Engineer: This site, on a cysteine-rich small domain protein from Ferroglobus, mixes greasy side chains with charged ones across helices and loops. How does a minibinder cover the first kind without stranding the second?

The target is MREEALKDLVSAIFGMKKGECEYYPCHFEGQDCSLCFCPFYPCLYNAFGRLKNFKVWSCVECTWIHEKENVEKVVEYFSFVPVQKIAEMSWIELNKAFQKIVFGEEVWEEVNGVYSLLKMNEGLGSELIDVRIENYNVAEVRKINRVEEAKHVLTLYDPGLD

The starting binder is NKDKEVLKEIFELIQEYFKSGKIKLSEDDVDYIALGFLNPKYFKELFERLKKSDNKDPEFLKEFEELLKKLQ

Predicted complex (target, then binder):
Amino acid sequence: MREEALKDLVSAIFGMKKGECEYYPCHFEGQDCSLCFCPFYPCLYNAFGRLKNFKVWSCVECTWIHEKENVEKVVEYFSFVPVQKIAEMSWIELNKAFQKIVFGEEVWEEVNGVYSLLKMNEGLGSELIDVRIENYNVAEVRKINRVEEAKHVLTLYDPGLD
Amino acid sequence: NKDKEVLKEIFELIQEYFKSGKIKLSEDDVDYIALGFLNPKYFKELFERLKKSDNKDPEFLKEFEELLKKLQ
């Protein structure tokens, strides 16, 4: 996935139009497919996706990355970043860039030395979870009762929308 | 380090010639550019691809080759 996301992003920076994805229109007619391999996956923003079966981040319902205006914002942001640096960015660095693009600022916080997305997902979940990210994928999800139990990425989960 | 600077120069060279219209790039060529930052061998493969394509600027190919020699 990261390789494919990098290819999509560099192609978009060059102004190359990718062909429609295999599943077009998977979200809506006229959608932009330039960044179908989202550079921020798994973004962990509960307005754009959800955690399925406590295991996999699903972007099936996300339309944000397919709107032309938002693709342009992403491409503009990364046009000022050396491609070598883009290729080397960790998931956390990409997640912070995501927040800058979406919210105009980083909204993460440090809670007991742990990267926390509680502020980003405020009002978008009711249960505390600890998420381990490996190789730009969700590797483990643990339900926790207190913020001090988090070891990897602290965030909120919304069981009511499933 | 020196190799990272060379990779940046290769990218800037390709982008400059592409933006000026002096070279044309396919989607596959651009994929090789992205992969080149993960593994420099892909820039060498891109060079071979561009040598085989029609209407390539000879000065571009010469400059590209000179930069590739610096990677080894």

Analyst: Nothing here is measured in a lab: the structures are computed, and each effect is judged from the predicted interface. The starting binder has no reliable docking position.

Engineer: What does A34L/L38I do in the binder's second helix?

Analyst: Neither original residue has a defined partner. Predicted binding is reduced, and the mutant remains unplaced, so contacts offer no explanation.

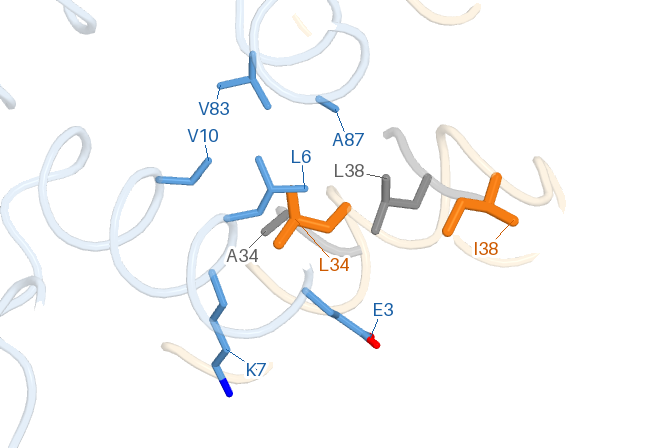
A34L/L38I near target Leu6 and Val10, with old side chains gray, new ones orange and target residues blue. Each close-up shows one of several predicted models, with close polar atoms joined by dashes; some don't hold up in repeat predictions, and the text doesn't count them.

Engineer: And L35M/L38Y, in the same helix?

Analyst: These leucines also lack known partners. Predicted binding is reduced, again with no dependable structure to interpret.

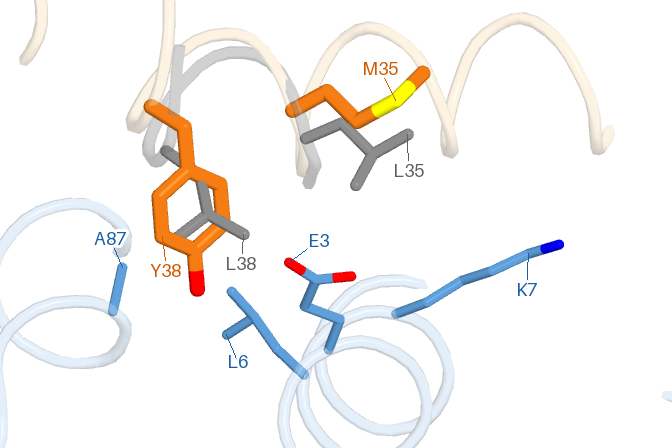
L35M/L38Y near target Glu3, Leu6 and Lys7.

Engineer: What about I14F/D57E, in the first helix and a loop?

Analyst: From positions with no assignable contacts, this pair improves predicted binding and becomes the current lead. The binder now docks, its new Phe14 against the target's own Phe14, while Glu57 finds no lasting partner. Aromatic packing is the likelier cause, though neither replacement appears alone.

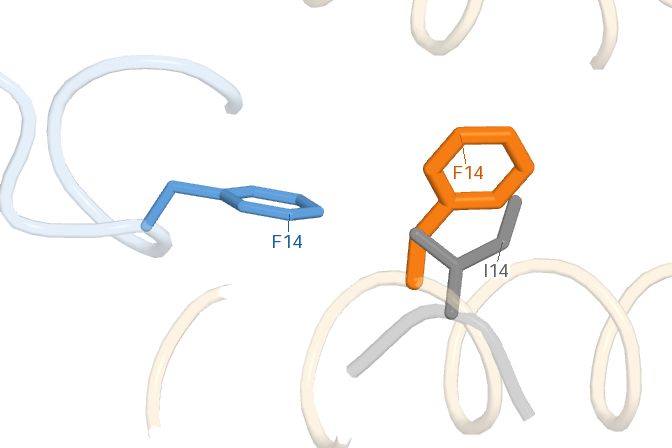
I14F with target Phe14.

Engineer: How does S26M/A34N fare?

Analyst: Binder loop residue Ser26 grazes target Met16, and Ala34 sits against target Leu6, Lys7 and Val10. Predicted binding is sharply reduced, and the docking becomes uncertain. A larger, polar asparagine may suit that close, greasy spot poorly, but Met26 could contribute.

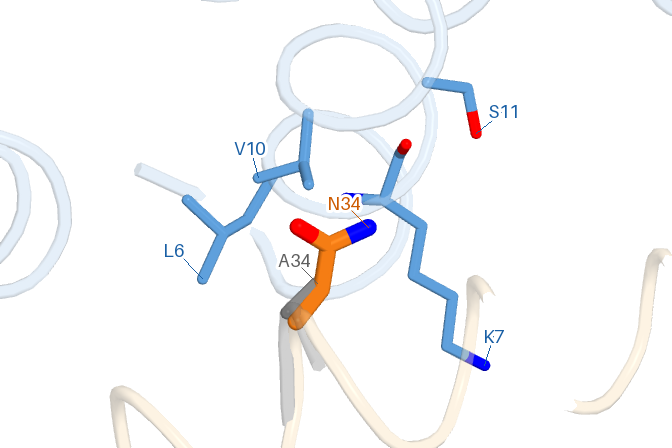
A34N, laid onto the earlier design's pose, near target Leu6, Lys7 and Val10.

Engineer: What happens with F11I/Q15V in the first helix?

Analyst: Both original residues touch target Phe14, and binder Phe11 also reaches target Val83. There is a large reduction in predicted binding, with no clear placement. Losing the ring may leave a gap, and two beta-branched residues may weaken the helix.

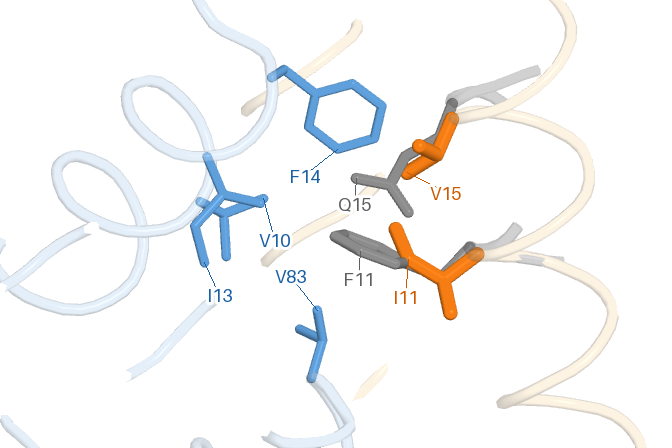
F11I/Q15V near target Ile13, Phe14 and Val83.

Engineer: And Q15I by itself?

Analyst: Binder Gln15 rests on target Phe14. Predicted binding is essentially unchanged, so glutamine stays. Isoleucine keeps the contact, suggesting that the amide is dispensable and that Phe11 was the costlier loss before.

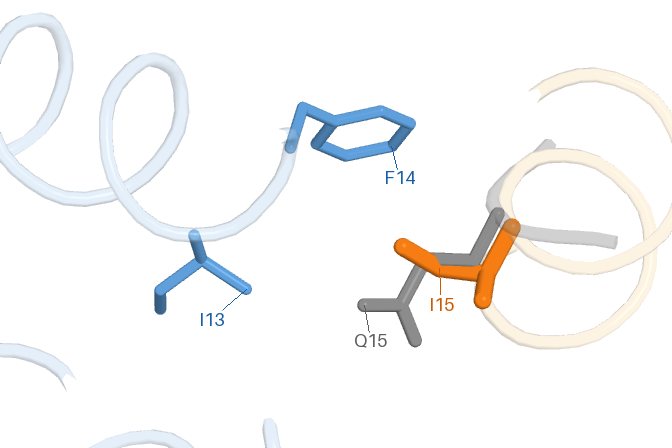
Q15I beside target Ile13 and Phe14.

Engineer: What of E27D/L35W in the second helix?

Analyst: Binder Glu27 lies against target Met16 and Lys18 and hydrogen-bonds to the backbone of target Gly19. Binder Leu35 meets target Glu3 and Lys7. Predicted binding is greatly reduced, leaving no trustworthy complex. Aspartate may be too short for that bond, or tryptophan too bulky.

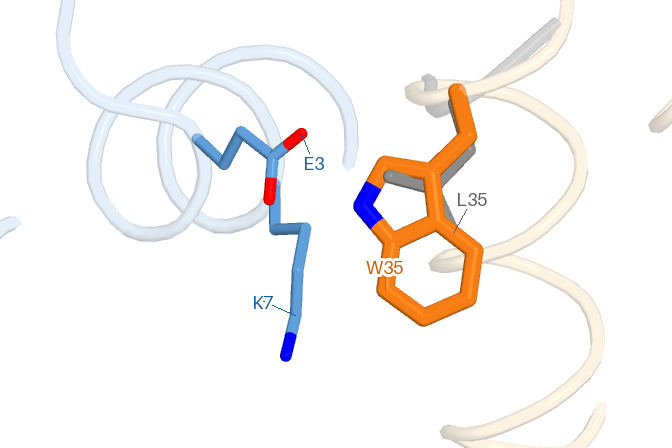
L35W near target Glu3 and Lys7.

Engineer: How about K8E/S26T?

Analyst: Lys8, in the binder's first helix, only brushes target Val83, as Ser26 does target Met16. Predicted binding is improved, and both replacements join the lead. Glu8 contacts target Pro82 and hydrogen-bonds to the backbone of target Val83 and Gln84. A carboxylate can accept bonds from exposed backbone amides, which lysine cannot, so it probably drives the gain. Thr26 remains peripheral, and binder Leu25 leaves target Phe14.

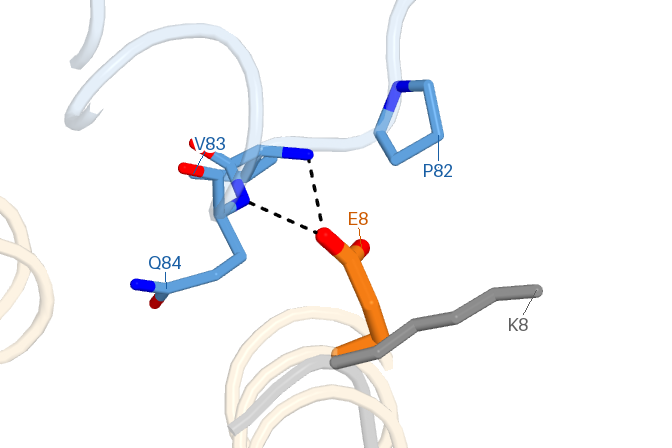
K8E with target Pro82, Val83 and Gln84.

Engineer: What does F18H/I33V do?

Analyst: Both original residues, one on each helix, contact target Phe14, and binder Phe18 also covers target Met16. Predicted binding holds about level, and the lead stands. His18 loses Met16 but hydrogen-bonds to the backbone of target Phe14, while Val33 makes no consistent contact. The new bond may offset the lost packing.

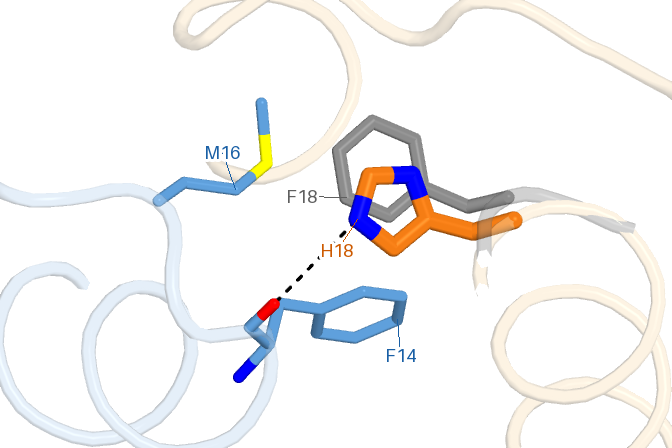
F18H beside target Phe14 and Met16.

Engineer: And L7K/F37M?

Analyst: Binder Leu7 leans on target Gln84, and Phe37, in the second helix, on target Val83 and Gln84. The mutant shows improved predicted binding and takes the lead. Lys7 now scarcely reaches Gln84, and Met37 keeps only Val83. Those thinner contacts don't explain the gain, though a small shift might: binder Phe11 picks up target Val10, and Leu25 regains target Phe14.

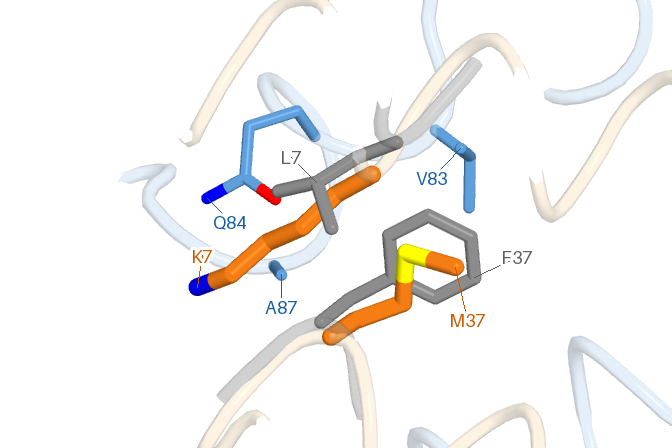
L7K/F37M near target Val83, Gln84 and Ala87.

Engineer: What about K4S/M37F, which restores that ring?

Analyst: Lys4, early in the binder's first helix, contacts target Gln84 and forms a salt bridge with target Glu88, while Met37 touches target Val83. Predicted binding is improved, and both are kept. Ser4 retains only Gln84, but Phe37 spans Val83 and Gln84, and binder Lys7 now hydrogen-bonds to Gln84. Some packing on target Leu6 and Val10 disappears. Better engagement of Gln84 may outweigh an exposed salt bridge, though the credit can't be divided.

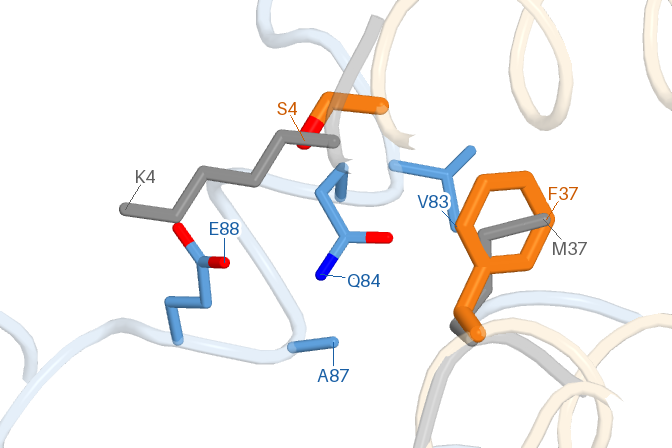
K4S/M37F near target Val83, Gln84 and Glu88.

Engineer: How does I33W/L38V turn out?

Analyst: Binder Ile33 packs against target Phe14, and Leu38 against target Leu6. Predicted binding is heavily reduced, and the binder has no settled position. Tryptophan may crowd the interface, or valine may fall short of Leu6.

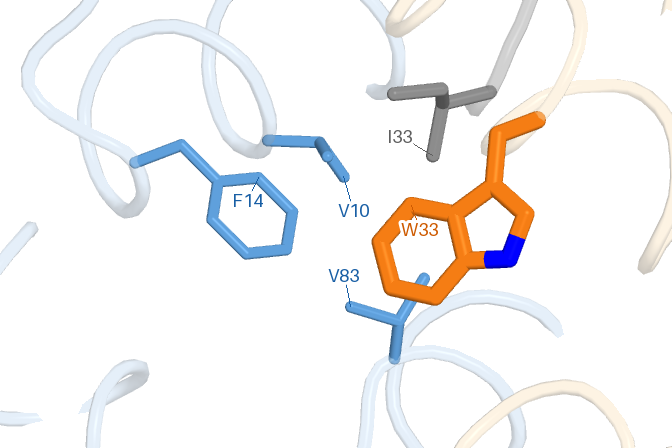
I33W near target Val10, Phe14 and Val83.

Engineer: And F11Q/L38F?

Analyst: Binder Phe11 nestles among target Ile13, Phe14 and Val83, with Leu38 still on target Leu6. Again predicted binding is far lower, without a credible docking. A polar amide is a plausible misfit in that greasy hollow, although Phe38 may also interfere.

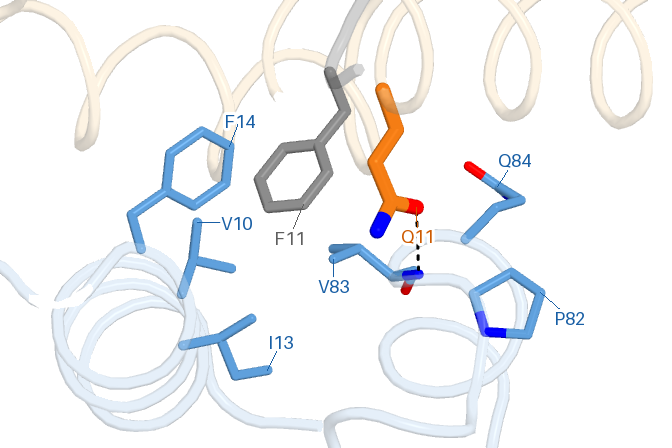
F11Q near target Ile13, Phe14 and Val83.

Engineer: What does A34Y do alone?

Analyst: Binder Ala34 faces target Lys7 and Val10. This single replacement severely reduces predicted binding and unsettles the complex. The helices probably approach too closely for a ring, consistent with the losses in mutants carrying leucine or asparagine here.

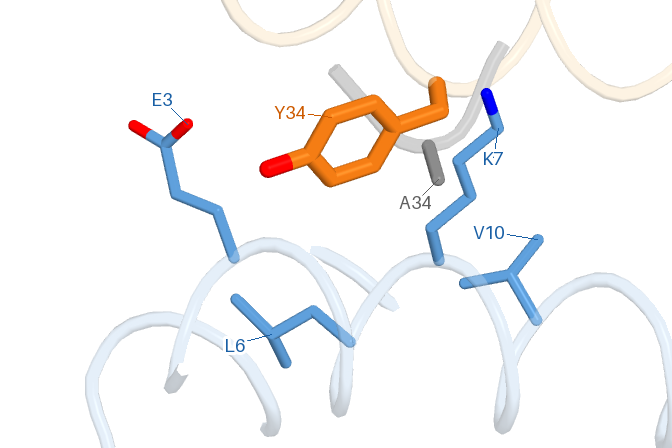
A34Y near target Leu6, Lys7 and Val10.

Engineer: And K7R?

Analyst: Binder Lys7 donates a hydrogen bond to target Gln84. Predicted binding is effectively unchanged, so lysine remains. Arginine keeps the bond and adds packing there, and binder Ala34 regains target Leu6. Either long donor seems to serve.

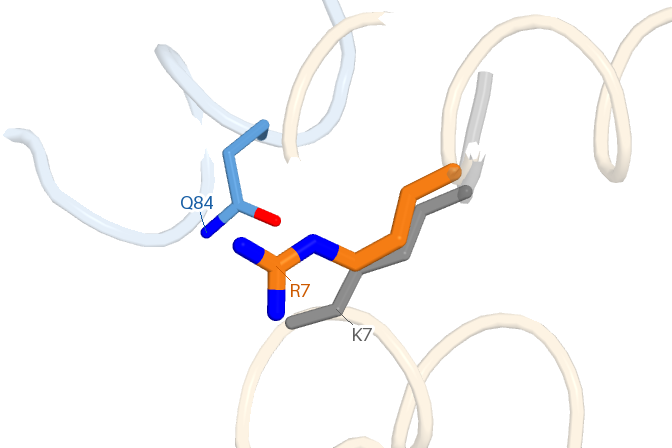
K7R with target Gln84.

Engineer: What about E8L/L35V?

Analyst: Binder Glu8 packs against target Pro82 and Val83 and bonds to the backbone of Val83 and Gln84. Binder Leu35 touches target Glu3 and Lys7. The pair reduces predicted binding. Val35 keeps both partners, whereas Leu8 keeps only Pro82, so the missing hydrogen bonds are the main suspect. Binder Asp31 also loses its salt bridge to target Lys18.

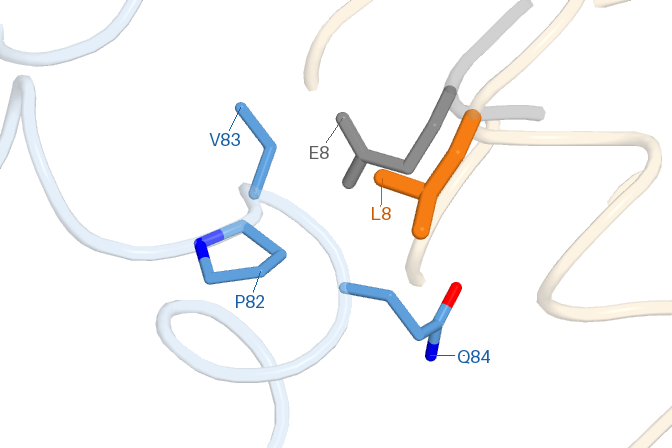
E8L near target Pro82, Val83 and Gln84.

Engineer: How does F18Y fare?

Analyst: Binder Phe18 covers target Phe14 and Met16. Predicted binding is improved, making this the lead. Tyrosine has the same partners, so contacts don't reveal why. Its hydroxyl may suit a partly exposed edge while the ring preserves packing.

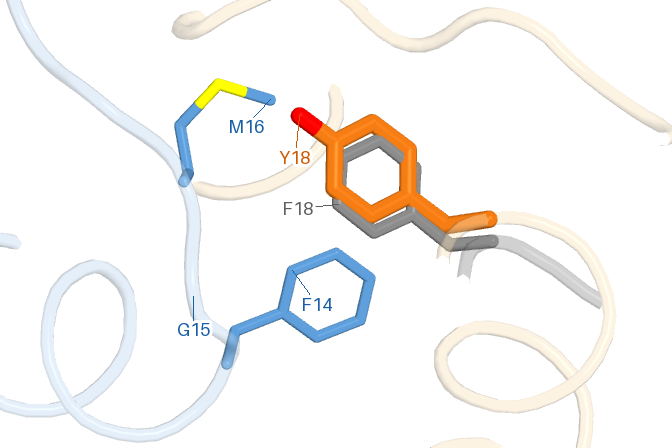
F18Y beside target Phe14, Gly15 and Met16.

Engineer: And S4Q/K7R?

Analyst: Binder Ser4 touches target Gln84, and Lys7 hydrogen-bonds to it. Predicted binding is reduced, so neither is adopted. Both new residues engage Gln84, and Gln4 adds a hydrogen bond to target Glu88, leaving the loss unexplained by contacts. Since K7R was neutral in the previous lead, suspicion falls on Gln4.

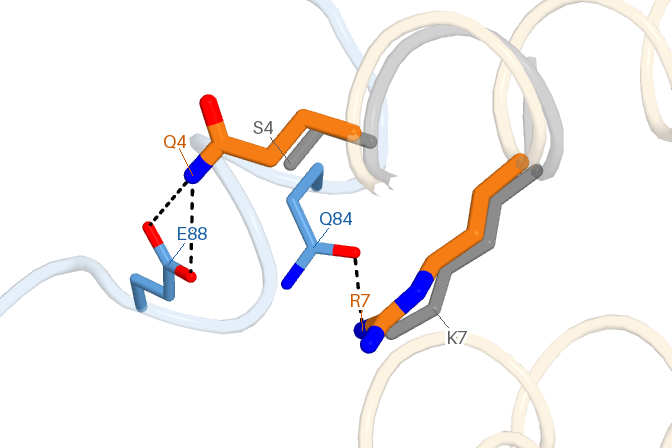
S4Q/K7R with target Gln84 and Glu88.

Engineer: Which design is best overall?

Analyst: The one carrying K4S/L7K/K8E/I14F/F18Y/S26T/D57E. It docks confidently, with predicted binding greatly improved over the start.

Its sequence is NKDSEVKEEIFELFQEYYKSGKIKLTEDDVDYIALGFLNPKYFKELFERLKKSDNKEPEFLKEFEELLKKLQ

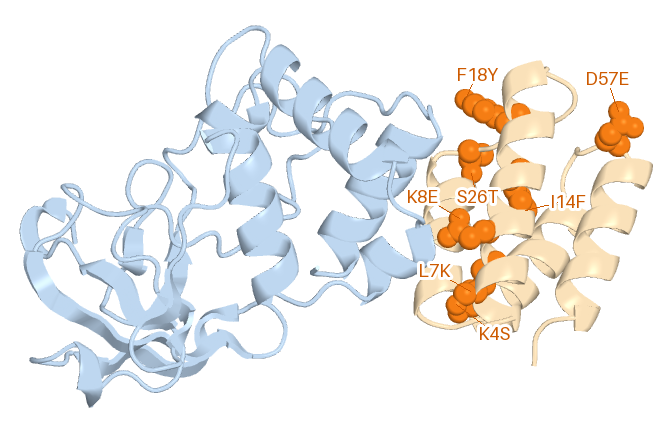
The final complex, with target pale blue, binder pale orange and side chains that differ from the start as orange spheres.

Engineer: So what does this target want from a binder?

Analyst: The predictions favor surrounding target Phe14 with the binder's aromatic Phe11, Phe14 and Tyr18, supported by Leu25, Val30 and Ile33. Binder Phe37 covers target Val83 and Gln84, while Leu35 and Leu38 meet the target's first helix. At the edges, they favor glutamates at binder positions 8 and 27 to bond with the target backbone, a long donor at 7 for target Gln84, and probably a small residue at 4. Position 15 accepts glutamine or isoleucine.

The clearest thing to avoid is bulk at binder position 34, where alanine fits. Paired replacements also argue, less directly, against removing the ring at 11, losing or shortening those glutamates, putting tryptophan at 33 or 35, and replacing Leu38.